Minibinder design against an AfsR/SARP family transcriptional regulator

The target is an AfsR/SARP family transcriptional regulator from Actinomycetes.

Target sequence: MPGVRLQLLGRFQVRLDGEEVPPAAFGGRKVRLLLRVLAVRRPDLVPHEVLADALWPDRLPADPAANLGVLVNRARRAVGGAPVIVTGTGGYALGDDCTVDVTEFLAAVAHARAAGDHRSALRAASTALELWGEPLPEDTYAEWSGEPRERLHRARVEAGELAARAALALGDPRGAASWAA

Starting binder, the initial template for mutation: SSTLDDFLRESGMSREEFMRQLRAMLREELGQDDPDFDPDQVEGDLPFKTEEDMRNLIRAFRRYLRRRRRRR

The predicted pose of the binder on its target:
């Protein structure tokens, strides 16, 4: 099974077995946009209508379902045929056969929140902060990205707070101030 | 896919002609809003993995041909 990884925190990247898939391999900007929408909403099935609105905010093509199929098929080809996109009734989802940095980031924040001791909390919060980068920077002004980007920013603030609290409890006030900034 | 084969047989269109017209359609449909869109990759796209996607494409293609006739 090829290892596909998507980076949404910071510049969008798709890596296959550790090597970046060049943007040209996707044969269009909207193919990569499709992947970002699916990835940030994983594991939800994203309806055709929601995808079409994200892809064509100004004017829909005559047959959005047909054009979505072309873009999905290209995404699959660009990652060597790996089954990263799941076809469902009336929509598509990003499946479990790839890794997404957002998923890892949110899991690390949840780990820090649930940690039973300060050192574990600090390690988990530090892991989250190391993964962090501006979420979906290519999509800053797109309507579809607003809520996901806000949610990720809130989680980043929480990670910093958790790290700062843990650092204080461990006797490192300088580190605590750094995490809080 | 059997959907594409059925279409070609019923229409009498060669595969080469289908691909040429499909590239033109996708350039119009996808290329206007995406400056990086490469219509030449469509040959490697086919056949699609799902029959539903293939049916949707053939439906769009029939509509495209009707529009072309009216413009000519």
């Amino acid at each position: 099974m090829p290892g596909v990884r998507l980076q949404l925190l910071g510049r969008f990247q798709v890596r296959l077995d550790g090597e970046e898939v060049p943007p040209a391999a996707f044969g269009g900007r909207k193919v990569r946009l499709l992947l970002r929408v699916l990835a940030v909403r994983r594991p939800d099935l994203v309806p055709h209508e929601v995808l079409a609105d994200a892809l064509w905010p100004d004017r829909l093509p005559a047959d959005p379902a047909a054009n979505l199929g072309v873009l999905v098929n290209r995404a699959r080809r660009a990652v060597g045929g790996a089954p990263v996109i799941v076809t469902g009734t009336g929509g598509y989802a990003l499946g479990d056969d790839c890794t997404v940095d957002v998923t890892e980031f949110l899991a690390a924040v949840a780990h820090a929140r649930a940690a039973g001791d300060h050192r574990s909390a600090l390690r988990a919060a530090s892991t989250a902060l190391e993964l962090w980068g501006e979420p979906l920077p290519e999509d800053t002004y797109a309507e579809w990205s607003g809520e996901p980007r806000e949610r990720l920013h809130r989680a980043r603030v929480e990670a910093g707070e958790l790290a700062a609290r843990a650092a204080l409890a461990l006797g490192d006030p300088r580190g605590a101030a750094s995490w809080a900034a | 896919s059997s959907t594409l084969d059925d279409f070609l047989r019923e229409s009498g269109m060669s595969r080469e002609e289908f691909m040429r017209q499909l590239r033109a359609m996708l350039r119009e449909e996808l290329g206007q809003d995406d400056p990086d869109f490469d219509p030449d990759q469509v040959e490697g796209d086919l056949p699609f993995k799902t029959e539903e996607d293939m049916r949707n494409l053939i439906r769009a293609f029939r509509r495209y041909l009707r529009r072309r006739r009216r413009r000519r």

Every structure and binding outcome here comes from computational prediction, and none has been measured.

The first variant has isoleucine in place of both Leu26 and Leu30 in the binder's second helix, and is predicted to bind far worse. In the template, Leu26 rests against target Val70, while Leu30 sits among target Trp56, Asn67, Val70 and Leu71. The variant cannot be placed reliably on the target. Isoleucine is just as nonpolar but branches closer to the backbone, so shape probably matters at one or both positions.

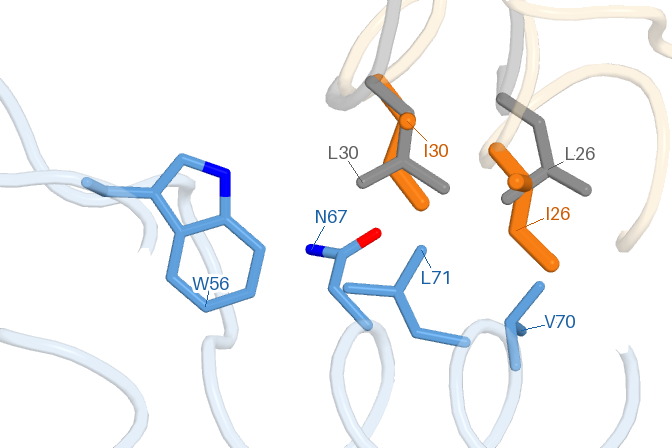
Isoleucine in place of Leu26 and Leu30, with old side chains gray, new ones orange, and target Trp56, Asn67, Val70 and Leu71 blue. Here and below, any dashes link polar atoms that lie close in one sampled model; a bond that most other predictions lack is treated as absent in the text.

Asparagine in place of Asp33, with histidine in place of Asp53, ranks far worse than the template. Binder Asp33 only grazes the target, whereas Asp53, in the fourth helix, hydrogen-bonds to target Tyr92. No dependable complex emerges. Losing two negative charges may be costly against this arginine-rich surface, but the mutations cannot be judged separately.

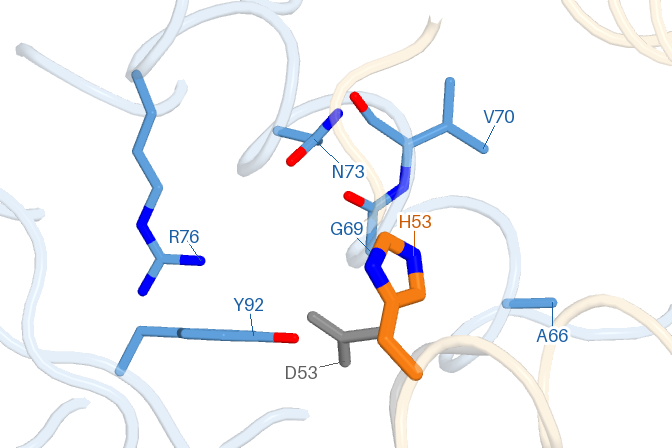
Histidine in place of Asp53, overlaid on the template's pose near target Asn73, Arg76 and Tyr92.

Leucine in place of Asn56, in the binder's fourth helix, is predicted to be advantageous. Both side chains lie against target Ala65 and Ala66, whose methyl groups plausibly suit a hydrocarbon better than a polar amide. Elsewhere, binder Glu29 gains packing against target Ala62. This variant becomes the template.

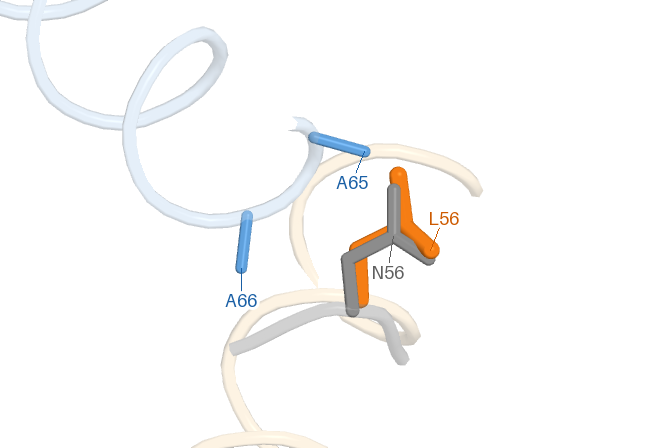
Leucine in place of Asn56, beside target Ala65 and Ala66.

With glutamate in place of Leu26, valine in place of Leu30, asparagine in place of Lys49 and glutamine in place of Arg59, the modelled interaction gets much weaker. In the template, both leucines touch target Val70, Lys49 contacts target Asn73 and Arg76, and binder Arg59 forms a salt bridge with target Asp63. The variant's placement is uncertain. A charge and a shorter side chain at the nonpolar patch are plausible causes, though neither is isolated.

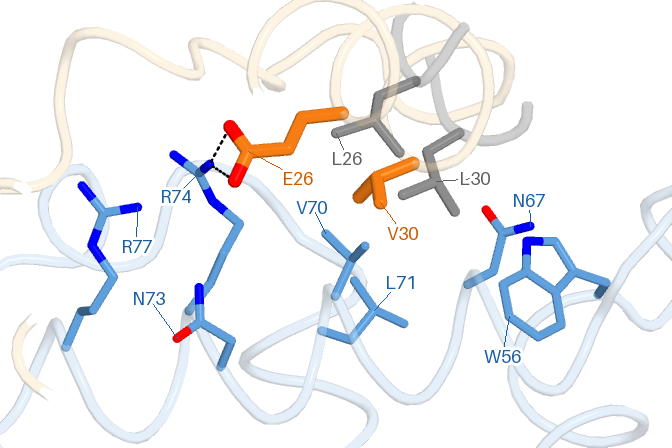
Glutamate in place of Leu26 and valine in place of Leu30, with target Trp56, Val70, Leu71 and Arg74.

Another variant has isoleucine in place of Leu26, serine in place of Glu29, and glutamate in place of both Asp34 and Val42. Predicted affinity is far lower, and no trustworthy binding mode appears. The template's Glu29 hydrogen-bonds to target Asn67 and the Ala62 backbone, its loop residue Asp34 bonds to the backbone of target Arg29 and Lys30, and its Val42 hardly reaches target Arg74. Such hydrogen bonds depend on reach, so altered side-chain lengths may contribute.

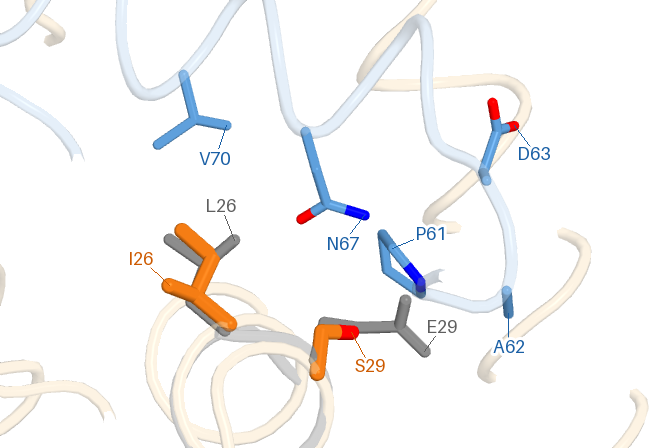
Serine in place of Glu29 and isoleucine in place of Leu26, overlaid on the template's pose near target Ala62, Asn67 and Val70.

Combining aspartate in place of Glu29, valine in place of Thr50, methionine in place of Leu56 and phenylalanine in place of Arg67 is predicted to be very damaging. Binder Asp29 keeps the hydrogen bond to target Asn67 and touches Pro61, but loses Ala62. Val50 still meets target Thr87, Met56 adds target His48 to the two alanines, and Phe67 makes no lasting contact where arginine brushed target Ala62. The lost backbone bond to Ala62 may matter, but these modest changes do not fully explain so large a drop.

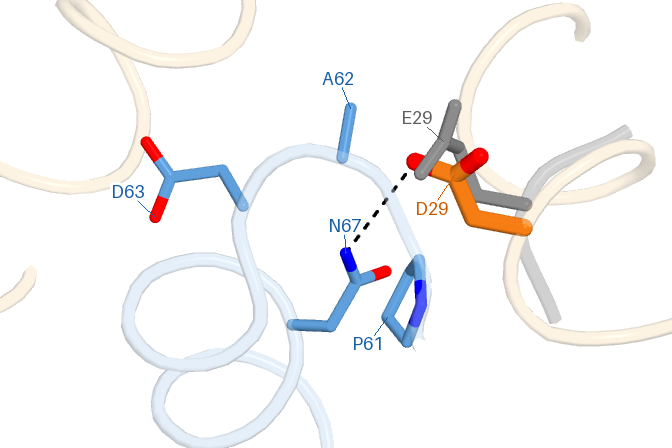
Aspartate in place of Glu29, with target Pro61, Ala62, Asp63 and Asn67.

A variant with valine in place of Glu29, arginine in place of Asp34, serine in place of Lys49 and lysine in place of Arg63 ranks far worse. Its complex is too uncertain to read. In the template, Asp34 pairs with target Arg29 beside Lys30, so arginine there could be repelled. Valine also cannot make the side-chain hydrogen bonds of Glu29, and the salt bridge from binder Arg63 to target Asp63 may be disturbed.

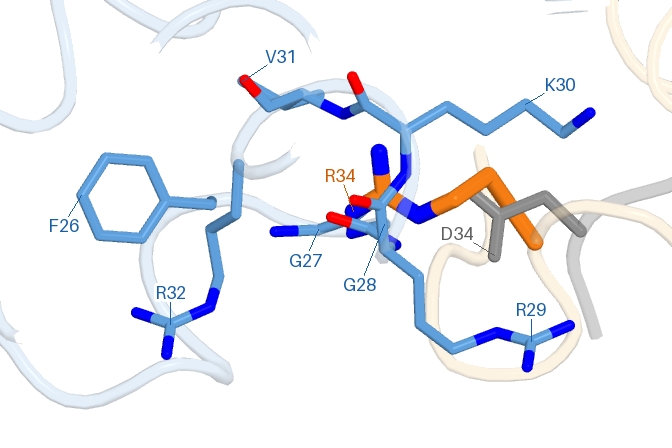
Arginine in place of Asp34, overlaid on the template's pose near target Gly28, Arg29, Lys30 and Arg32.

Tryptophan in place of Asp38, together with methionine in place of Phe48, gives much lower predicted affinity. The template's Asp38 uses its backbone to hydrogen-bond to target Gly27 and Arg74, while Phe48, in the third helix, covers target Gly69, Val70 and Asn73. The variant finds no convincing placement. A bulky residue might distort the loop, or the loss of the flat phenyl ring might loosen packing.

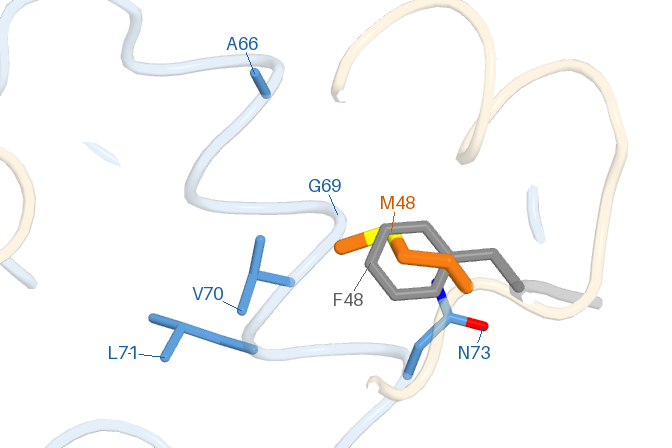
Methionine in place of Phe48, overlaid on the template's pose near target Gly69, Val70 and Asn73.

With glycine in place of Gln41 and alanine in place of Gly44, both in the binder's third helix, the modelled interaction gets stronger. Gln41's contacts with target Ala24 and Arg74 give way to a hydrogen bond from the Gly41 backbone to target Arg77. Ala44 packs against that same arginine, which Gly44 only skims, and binder Leu30 regains contact with target Leu71. The pair may let the helix sit more snugly, and both mutations enter the template.

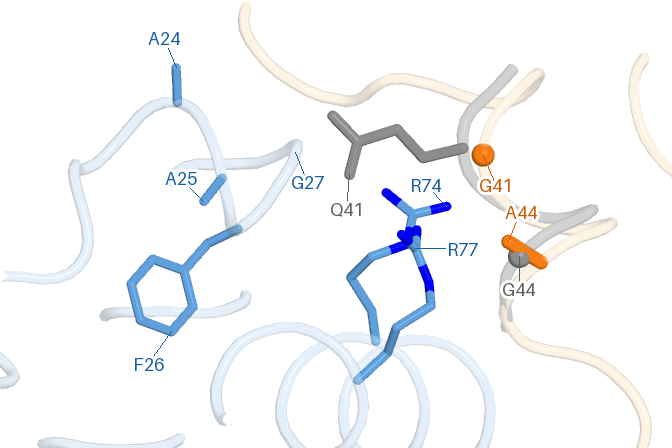
Glycine in place of Gln41 and alanine in place of Gly44, with target Ala24, Arg74 and Arg77.

A variant carrying tryptophan in place of Asp33 and isoleucine in place of Asp38 is predicted to bind far worse. In the template, Asp33 lightly touches target Lys30 and Trp56, and Asp38 makes its backbone bonds to target Gly27 and Arg74. There is no reliable new structure to compare. Exchanging two acids for bulky nonpolar groups could upset the loop's shape or its attraction to the basic surface.

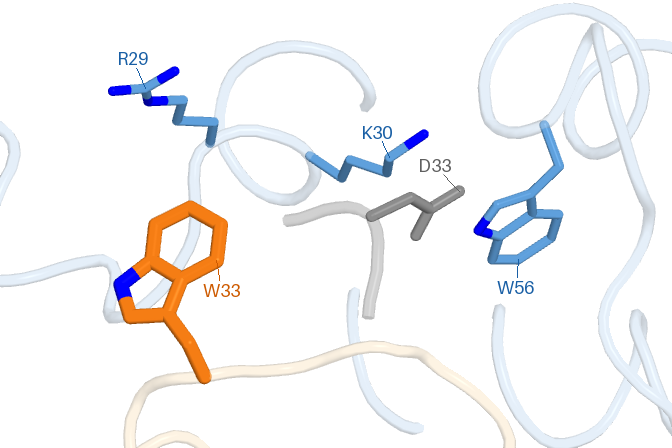
Tryptophan in place of Asp33, overlaid on the template's pose near target Arg29, Lys30 and Trp56.

Phenylalanine in place of Lys49, in a binder loop, is predicted to be tolerated, ranking about level with the template. It removes a positive charge close to target Arg76 and lays a ring on target Gly69, Val70 and Asn73. Binder Phe48 shifts from Gly69 and Val70 to target Arg76, Arg77 and Gly81, while binder Asp36 loses its packing against target Gly28. Gains and losses seem to cancel, and the template is unchanged.

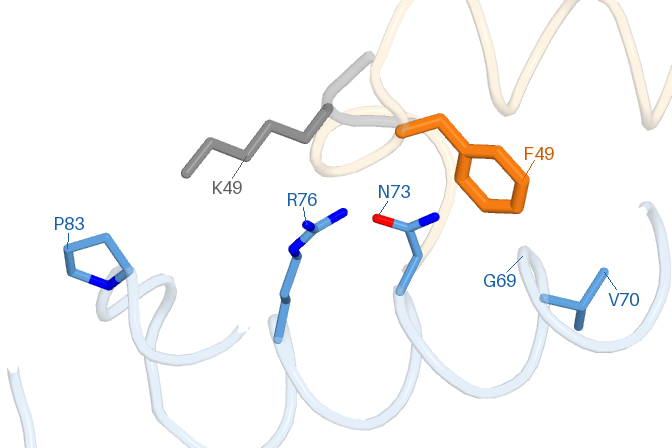
Phenylalanine in place of Lys49, with target Gly69, Val70, Asn73 and Arg76.

Tyrosine in place of Phe48 ranks worse. The ring leaves target Gly69, Val70 and Asn73 for Arg76, Arg77 and Gly81. Binder Lys49 moves its packing from target Arg76 to Asn73, Leu30 loses target Leu71, and Thr50 loses target Thr87. The ring's move resembles that in the preceding variant, but here no second aromatic residue fills the vacated patch, which may explain the loss.

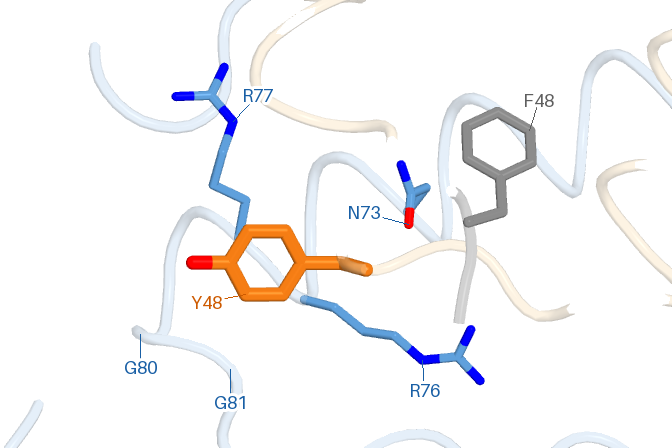
Tyrosine in place of Phe48, with the old binder overlaid on the new pose near target Arg76, Arg77 and Gly81.

Aspartate in place of Leu30, with serine in place of Asp36, is predicted to be severely damaging. The template's Leu30 occupies the largely nonpolar site around target Trp56, and its Asp36 forms a salt bridge with target Arg29. The variant has no well-defined position on the target. Burying a carboxylate is a likely penalty, although losing the salt bridge could add to it.

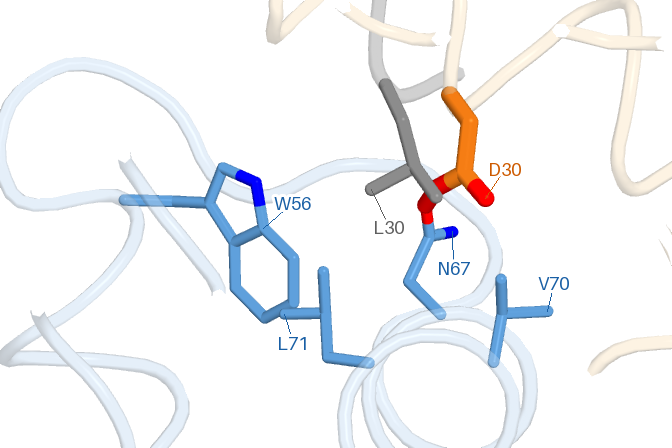
Aspartate in place of Leu30, with target Trp56, Asn67, Val70 and Leu71.

Glutamate in place of Asp36 leaves predicted affinity about the same. This binder loop residue still touches target Gly28, but its salt bridge switches from target Arg29 to Arg32. One charge pair apparently substitutes for the other, and the template keeps aspartate.

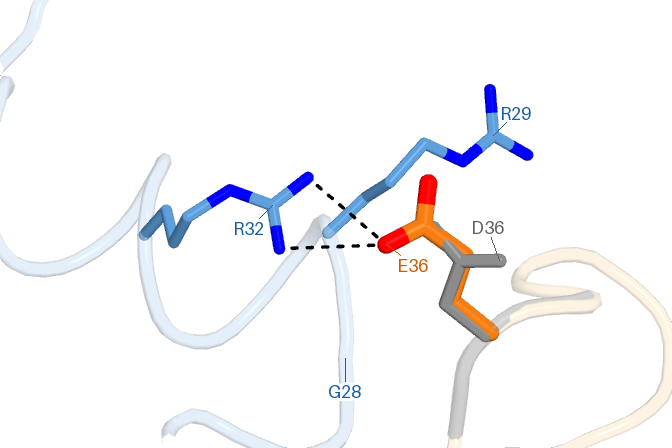
Glutamate in place of Asp36, with target Gly28, Arg29 and Arg32.

A variant with proline in place of Gln32, glutamate in place of Asp36, phenylalanine in place of Lys49 and glutamate in place of Asp53 is predicted to bind better. Pro32 just reaches target Arg59, where glutamine has no stable contact, and that arginine gains a salt bridge with binder Asp33 and a hydrogen bond with the Glu29 backbone. Glu36 again pairs with target Arg32, and Phe49 covers target Gly69, Val70 and Asn73. Glu53 keeps the links to target Asn73 and Arg76 while trading Tyr92 for Thr87. Binder Leu30 loses target Val70 and Leu71, and Phe48 loses target Gly69. Since Glu36 and Phe49 are each neutral alone, the gain may come from Pro32, Glu53 or the combination. All four mutations are kept.

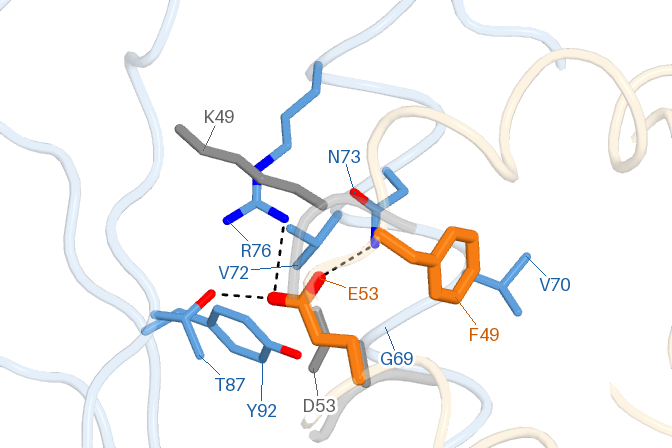
Glutamate in place of Asp53 and phenylalanine in place of Lys49, with target Val70, Asn73, Arg76, Thr87 and Tyr92.

This variant is the best overall. It carries Pro32, Glu36, Gly41, Ala44, Phe49, Glu53 and Leu56, ranks far better than the starting binder, and has a confidently predicted interface.

Final sequence: SSTLDDFLRESGMSREEFMRQLRAMLREELGPDDPEFDPDGVEADLPFFTEEEMRLLIRAFRRYLRRRRRRR

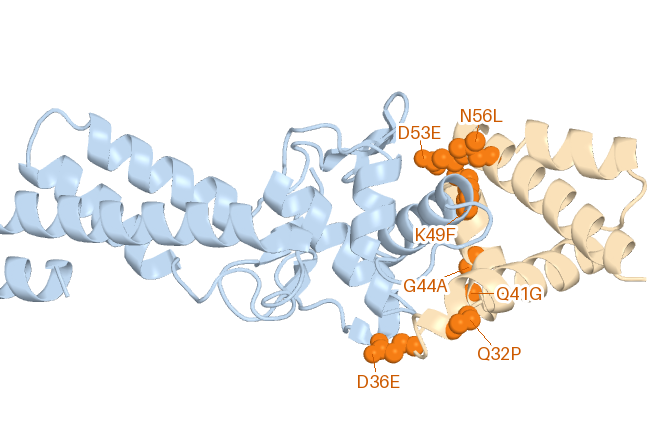
The final complex, with the target pale blue, the binder pale orange, and side chains that differ from the start as orange spheres.

The predictions favor a binder that meets the target's arginines with acids: Asp33 for target Arg59, either acid at position 36 for target Arg29 or Arg32, Asp45 for target Arg74 and Arg77, and Glu53 for target Arg76. The best model also keeps hydrogen bonds from binder Glu29 to target Ala62 and Asn67, from Asp34 to the backbone of target Arg29 and Lys30, and from the Asp38 backbone to target Gly27 and Arg74.

For packing, the predictions favor leucines at binder positions 26 and 30 against target Val70 and Trp56, a phenylalanine from position 48 or 49 over target Gly69 and Val70, and the small Gly41 and Ala44 beside target Arg77. Leucine is favored over asparagine at binder position 56, although its contacts with the target alanines are not evident in the final model. Tyrosine at 48 is disfavored alongside Lys49. Beta-branched or charged replacements for Leu26 and Leu30, removal of interface acids, and length changes at binder positions 29 and 34 also look best avoided, though that evidence comes only from variants with several mutations.